User: The target is a bacterial PIN domain-containing protein.

Target sequence: MNYLLDTHAFIWLNGSPSRLSPRVTALCSDPAHTLWLSLVSVWEMQIKLRLGKLRLPAPLPTIISSQQTTNRIQLLSIELPHILMLDLLPDHHKDPFDRLLITQAQRESFILITNDPLIARYSVAVLW

Starting minibinder: QDEEDEVYVNLNDEEEFIQFIYPTIRAMREAGELVESGRRLRRAIRRLYRRIKRSGRRLTLKELRRLFRAFLRRYARRAARRARRRRQ

Co-folded model of the target and the binder:
């Protein structure tokens, strides 16, 4: 199965894995599953780090490289259909990063790992 | 346990539904299992959505993916039969 991490799920997987649900922890350790991190989330983290709104235990490039090795996380590029599909999303959620993660999960048929109840209102598979 | 059996998808918007079934359509086209596309297929998908909504059933991801494949295969068989009749 293919799972797309939301930004906070990735941050917790890296530095605070006890904040993940038992279900999410189990699927992250199962080699039958593929974990994806979107470049949308990388962009969001870069912004928050520069603004001082996020602290990480190591530089972001080091964390990403480590997670690609440790958890075999795959990077998901932003494609034109992901962006154009934003026009079709209802206005339940206003965060542009989360909205783009939703369209990516819809387009790629990924299950989105998130505990955000606003995201669950969309036609997207969510898991926590 | 299969995670698809425990994940439900909210189906409150018809246009999101069309986007949600699209990866199955794409996969079937790439496999050569579905050749017809366009307005007729879109109308059939909209009828499927309305049927699901009228039923009031909450469907798991596994149930939805199974339903999509079954629906699209049936659609493809009818489309192929229509094409054969036109050549006769």
């Amino acid at each position: 199965m293919n799972y797309l991490l939301d930004t906070h799920a990735f941050i917790w997987l890296n530095g605070s894995p006890s904040r993940l649900s038992p279900r999410v922890t189990a699927l992250c350790s199962d080699p039958a599953h593929t974990l994806w991190l979107s470049l949308v989330s990388v962009w969001e983290m870069q912004i928050k780090l520069r603004l001082g709104k996020l602290r990480l235990p190591a530089p972001l490039p080091t964390i990403i490289s480590s997670q690609q090795t440790t958890n075999r996380i795959q990077l998901l590029s932003i494609e034109l259909p992901h962006i154009l599909m934003l026009d079709l999303l209802p206005d339940h959620h206003k965060d542009p990063f989360d909205r783009l993660l939703i369209t990516q999960a819809q387009r790629e048929s990924f299950i989105l790992i998130t505990n955000d109840p606003l995201i669950a209102r969309y036609s997207v598979a969510v898991l926590w | 346990q299969d995670e698809e059996d425990e994940v439900y998808v909210n189906l409150n918007d018809e246009e999101e539904f069309i986007q949600f079934i699209y990866p199955t359509i794409r996969a079937m086209r790439e496999a050569g299992e579905l050749v017809e596309s366009g307005r007729r297929l879109r109308r059939a998908i909209r009828r499927l959505y309305r049927r699901i909504k009228r039923s009031g059933r909450r469907l798991t991801l596994k149930e939805l993916r199974r339903l999509f494949r079954a629906f699209l295969r049936r659609y493809a068989r009818r489309a192929a039969r229509r094409a054969r009749r036109r050549r006769q």

Reply: The structures and binding changes discussed here all come from computation, not measurement.

User: Would Y8W+L61V bind better or worse than the starting design? The binder's Y8 is in a loop and L61 in the third helix.

Reply: Neither has known contacts, because the model cannot place the starting binder reliably. The prediction is worse binding. The variant has no reliable placement either, so contacts cannot explain the drop.

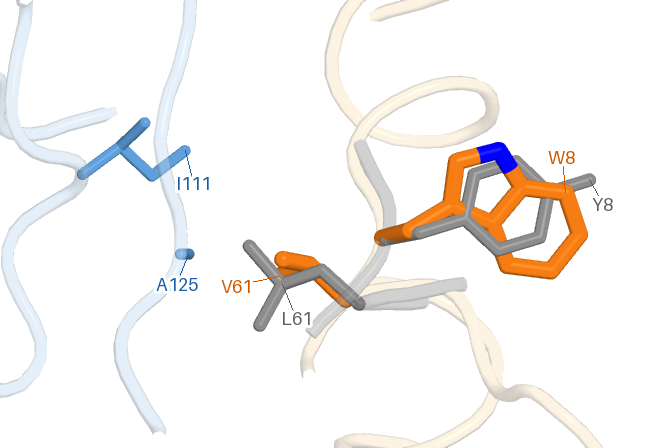
Y8W+L61V is shown near target I111 and A125, with old side chains gray, new ones orange and target residues blue. In every panel, a dashed line is a polar contact in that particular model; a bond that most other predictions lack is treated as absent in the text.

User: Is binding enhanced by E16L+L61F? E16, in the binder's first helix, also has no established partner.

Reply: No, predicted binding is diminished. Both new side chains are hydrophobic, but the docking stays uncertain and offers no explanation.

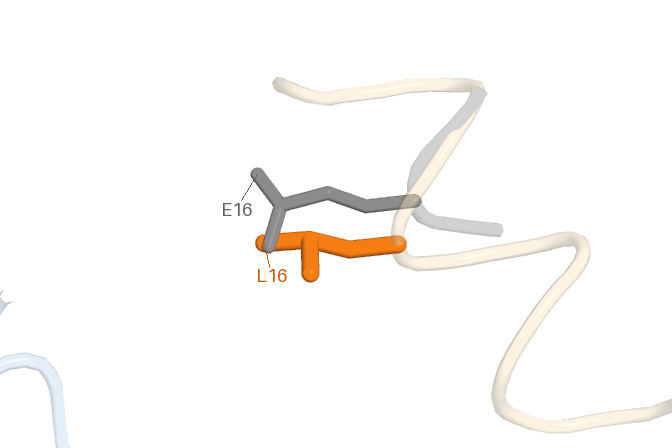
E16L is shown with the old binder laid onto the new pose, and no target residue is close enough to draw.

User: Does Q19L, at another first-helix position with unknown contacts, reduce the binder's hold?

Reply: Yes, the modelled hold is reduced. Leucine gives up the amide's capacity for hydrogen bonds, though without a dependable complex that cannot be tied to the loss.

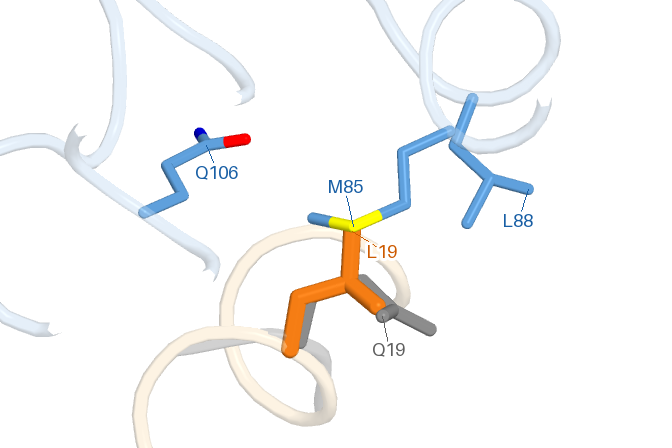
Q19L is shown beside target M85, L88 and Q106.

User: Does E3R+N12H improve or worsen binding? Both are binder loop residues with no defined contacts.

Reply: It worsens predicted binding. The placement remains unresolved, and the starting design is still the incumbent.

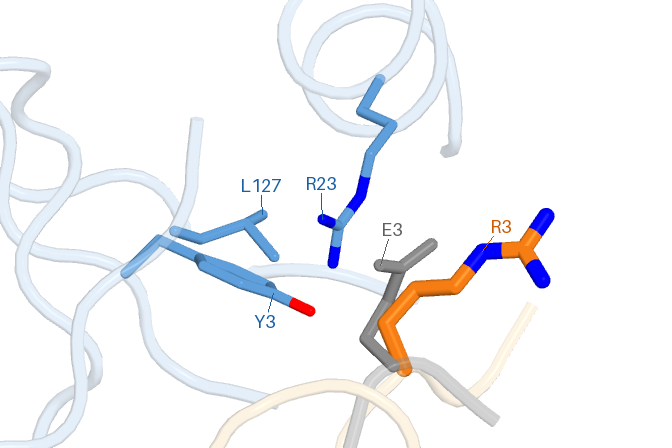
E3R is shown near target Y3, R23 and L127.

User: Would Q19N, which shortens that unplaced glutamine, bind better or worse?

Reply: Far better, by prediction, and the binder now docks in a well-defined way. N19 rests against target M85, L88 and Q106, hydrogen bonding to the M85 backbone and to Q106. Asparagine is one methylene shorter than glutamine, which probably sets its amide at the right reach for both partners. This variant becomes the incumbent.

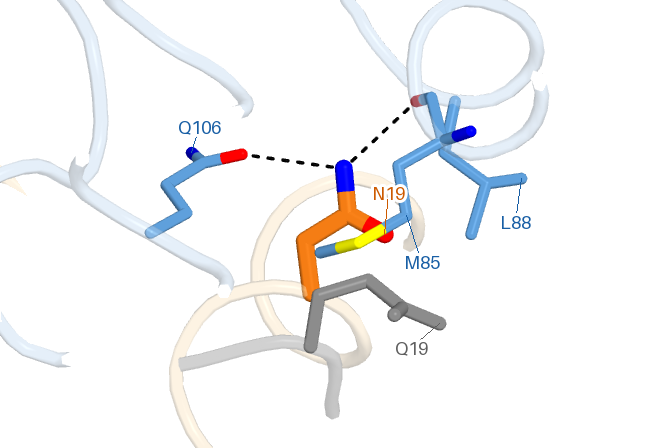
Q19N is shown with target M85, L88 and Q106.

User: Is binding enhanced by V9A+L11F? In the binder's loop, V9 lies against target S123, V124 and A125, while L11 grazes S123.

Reply: No, it is predicted to be greatly diminished, and the docking becomes uncertain again. Alanine may cover too little of that target segment, or phenylalanine may crowd it. The two effects cannot be separated.

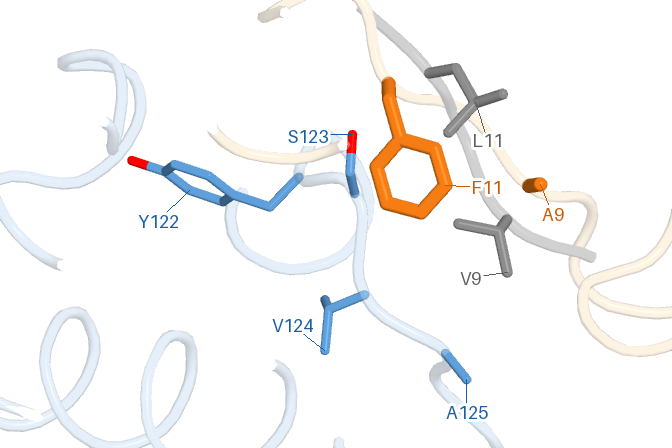
V9A+L11F is laid onto the earlier pose beside target Y122, S123, V124 and A125.

User: Does V7I+E15S reduce the hold? Loop residue V7 contacts target A125, and first-helix E15 only brushes target L88.

Reply: No, the modelled hold becomes firmer. I7 reaches target I111 and L127 as well as A125, and S15 hydrogen bonds to the L88 backbone. Binder D13 gains a hydrogen bond to target H92, while binder E16 and I18 lose contact with target L89 and L88, respectively. Fuller hydrophobic coverage and the new polar contacts could each contribute. Both replacements enter the incumbent.

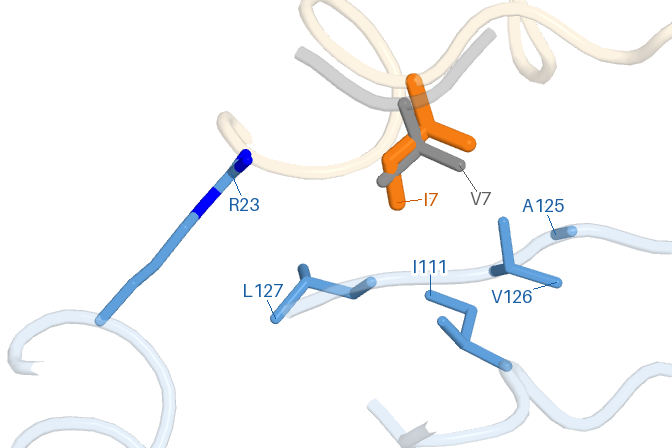
V7I is shown among target R23, I111, A125, V126 and L127.

User: Does N19F+F20H improve or worsen binding? N19 has its hydrogen bonds to target M85 and Q106, and its helix neighbour F20 leans on target S123.

Reply: It sharply worsens predicted binding, leaving no trustworthy complex. Phenylalanine is bulky and cannot make the amide's hydrogen bonds, a plausible cause, although the more polar histidine at position 20 may share the blame.

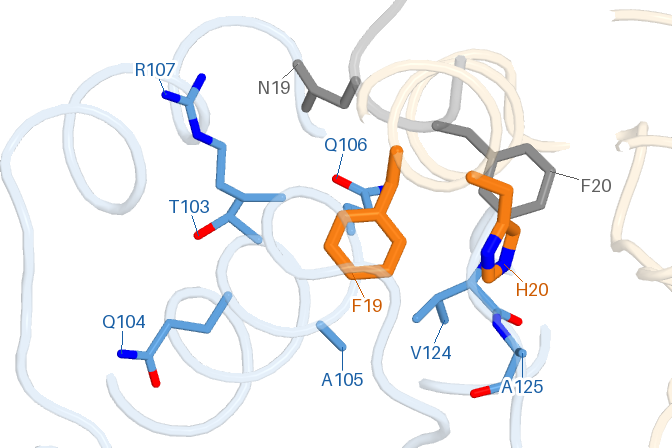
N19F+F20H is laid onto the earlier pose near target T103, Q106, R107 and V124.

User: Binder E3 forms a salt bridge with target R23. Would E3Q bind better or worse than the incumbent?

Reply: Neither, the prediction is about the same. Q3 hydrogen bonds to R23 and touches target L127. The charge pairing seems dispensable, or these contacts compensate for it. The incumbent keeps E3.

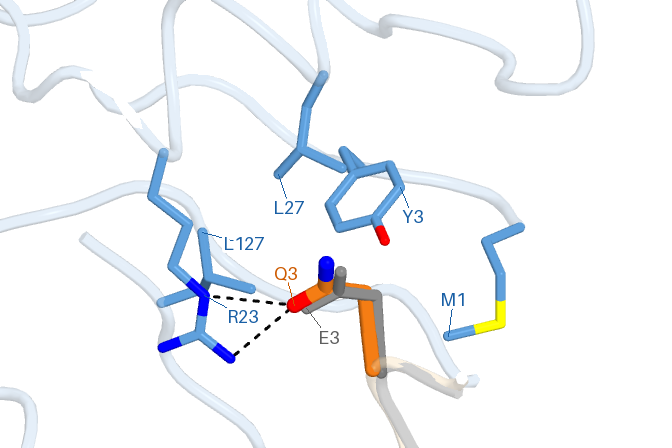
E3Q is shown near target M1, Y3, R23, L27 and L127.

User: Is binding enhanced by S15I+R26E? S15 hydrogen bonds to the target's L88 backbone. R26, further along the same helix, bonds to the backbone of target R107 while sitting near its positive charge.

Reply: No, computed binding falls steeply and the placement is no longer reliable. Glutamate might seem a natural partner for R107, but neither new side chain can donate a hydrogen bond to a backbone carbonyl. Either replacement could be responsible.

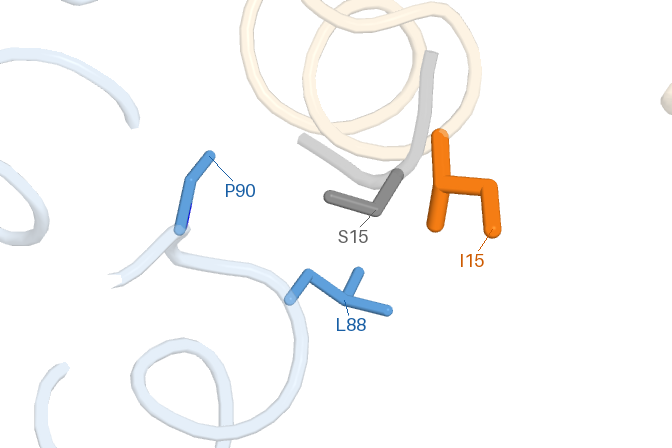
S15I is shown beside target L88 and P90.

User: Does E16F reduce the hold? Binder E16 sits against target P90, Y122 and S123, hydrogen bonding to Q106 and to both the side chain and backbone of S123.

Reply: Yes, the predicted hold is greatly reduced, and the model cannot settle on a docking. This lone replacement suggests that the site needs a hydrogen-bond acceptor, has little room for a ring, or both.

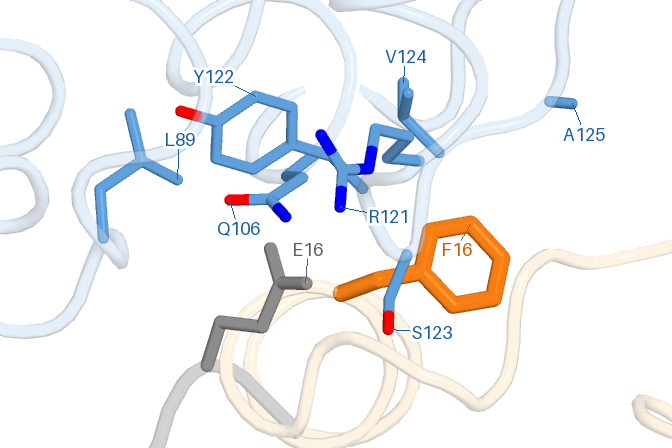
E16F is laid onto the earlier pose among target L89, Q106, Y122 and S123.

User: Does E3V+S15R improve or worsen binding? At present, E3 pairs with target R23 and S15 with the target's L88 backbone.

Reply: Neither, it looks neutral in the model. V3 touches target L127. R15 lies against L88 and forms a salt bridge and a backbone hydrogen bond with target D87. Binder E16 and I18 regain their contacts with target L89 and L88, but binder D13 loses its bond to H92. Gains and losses may cancel, and the incumbent stands.

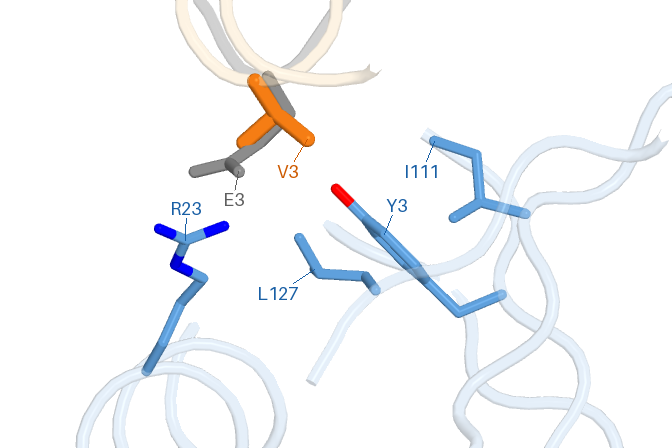
E3V is shown near target Y3, R23, I111 and L127.

User: Would E16L+R26W bind better or worse? E16 has its hydrogen bonds to target Q106 and S123, and R26 its bond to the target's R107 backbone.

Reply: Far worse, according to the prediction, with no dependable docking. Leucine, like phenylalanine, lacks the carboxylate that engages Q106 and S123. That may be enough, but the tryptophan could also interfere.

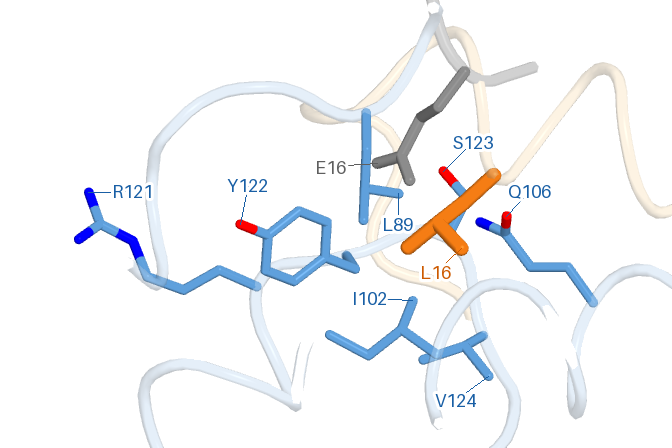
E16L is laid onto the earlier pose near target L89, I102, Q106 and S123.

User: Is binding enhanced by N19S? N19 nestles against target M85, L88 and Q106, bonding to M85 and Q106.

Reply: No, predicted binding is greatly diminished. S19 only skims those residues and makes neither bond. Binder N12, D13 and S15 also lose hydrogen bonds to target R121, H92 and L88, respectively, despite new contact between binder N10 and R121 and between S15 and L88. Serine is polar but probably too short, and the disturbance seems to spread along the interface.

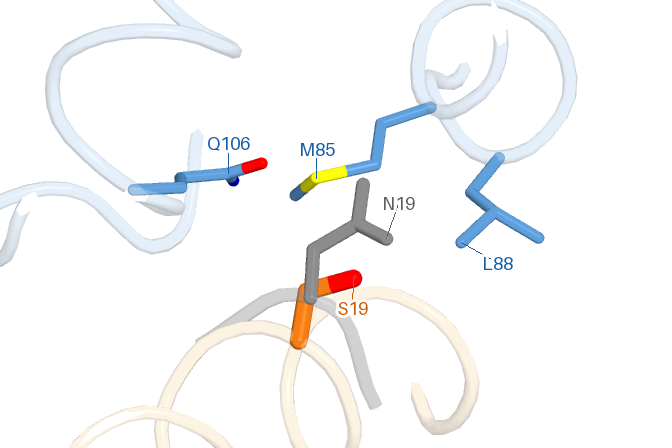
N19S is shown with target M85, L88 and Q106.

User: Does E3Y+I7S reduce the hold? E3 has the salt bridge to target R23, and I7 covers target I111, A125 and L127.

Reply: Yes, the modelled hold is much weaker and the placement doubtful. Position 3 has tolerated other side chains, so a small polar serine on that hydrophobic patch is the likelier cause, though tyrosine is not cleared.

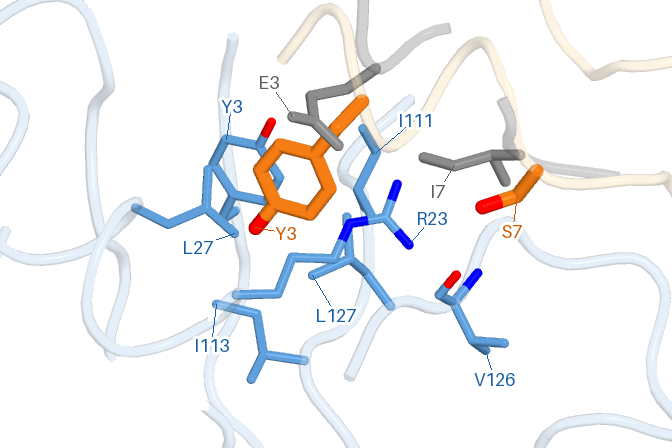
E3Y+I7S is laid onto the earlier pose near target R23, I111, V126 and L127.

User: Does E16F+I25F improve or worsen binding? E16 bonds to target Q106 and S123, while first-helix I25 has no consistent target contact.

Reply: It badly worsens predicted binding, and the complex is ill defined. E16F does this alone, so the result says little about I25F.

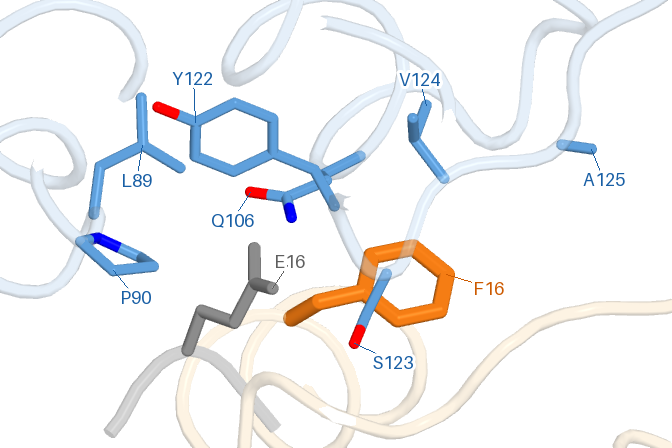
E16F is laid onto the earlier pose near target P90, Q106, Y122 and S123.

User: Would L11I+N19Q bind better or worse? L11 lightly touches target S123, and N19 bonds to target M85 and Q106.

Reply: Far worse, the model predicts. I11 still just grazes S123. Q19 contacts M85 and L88 but makes neither hydrogen bond. As with N19S, the bonds from binder N12, D13 and S15 disappear, while S15 settles against L88. L11I is not isolated, but the pattern suggests that the same amide on a longer arm fits poorly.

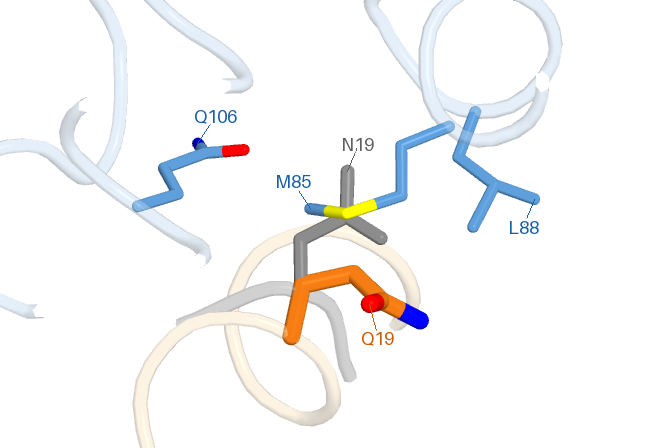
N19Q is shown with target M85, L88 and Q106.

User: Is binding enhanced by E3M+E16D? E3 pairs with target R23, and E16 contacts target P90, Y122 and S123 while bonding to Q106 and S123.

Reply: Yes, predicted binding is enhanced, making this the incumbent. M3 rests on target L127. D16 keeps the bonds to Q106 and S123, contacts L89, P90 and S123, and adds a backbone-to-backbone hydrogen bond with L88. Binder L11, I18 and F20 now press against target S123, L88 and V124, respectively, though binder N10 loses a backbone bond to S123. The shorter carboxylate may let the helix sit closer, but methionine could contribute too.

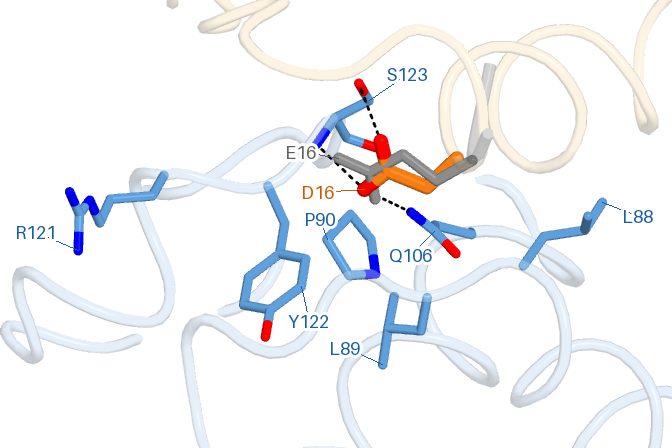
E16D is shown among target L88, L89, P90, Q106 and S123.

User: Which design is best overall?

Reply: The one carrying E3M+V7I+E15S+E16D+Q19N, which has a well-defined modelled interface and is predicted to bind far better than the start.

Final sequence: QDMEDEIYVNLNDESDFINFIYPTIRAMREAGELVESGRRLRRAIRRLYRRIKRSGRRLTLKELRRLFRAFLRRYARRAARRARRRRQ

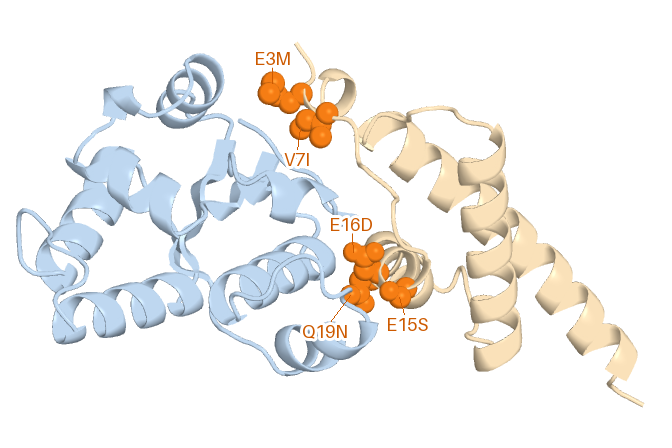
The final complex shows the target in pale blue, the binder in pale orange and the changed side chains as orange spheres.

User: What does this target want from a binder?

Reply: The predictions favor short, precisely placed polar side chains on the binder's first helix. The clearest case is asparagine at 19, bonding to target Q106 and the M85 backbone. Position 16 suits a carboxylate facing target Q106 and S123, with aspartate in the best design. Serine at 15 engages the target's L88 backbone, although a variant with arginine there fares similarly.

They also favor hydrophobic coverage from the preceding loop, with binder I7 over target I111, A125 and L127, and V9 along S123 to A125. Position 3 appears permissive and need not be charged.

The predictions argue against serine, glutamine or hydrophobic residues at 19, and against hydrophobic residues at 16. Shrinking 7 or 9 and replacing binder R26 also look risky, though that evidence comes only from paired replacements.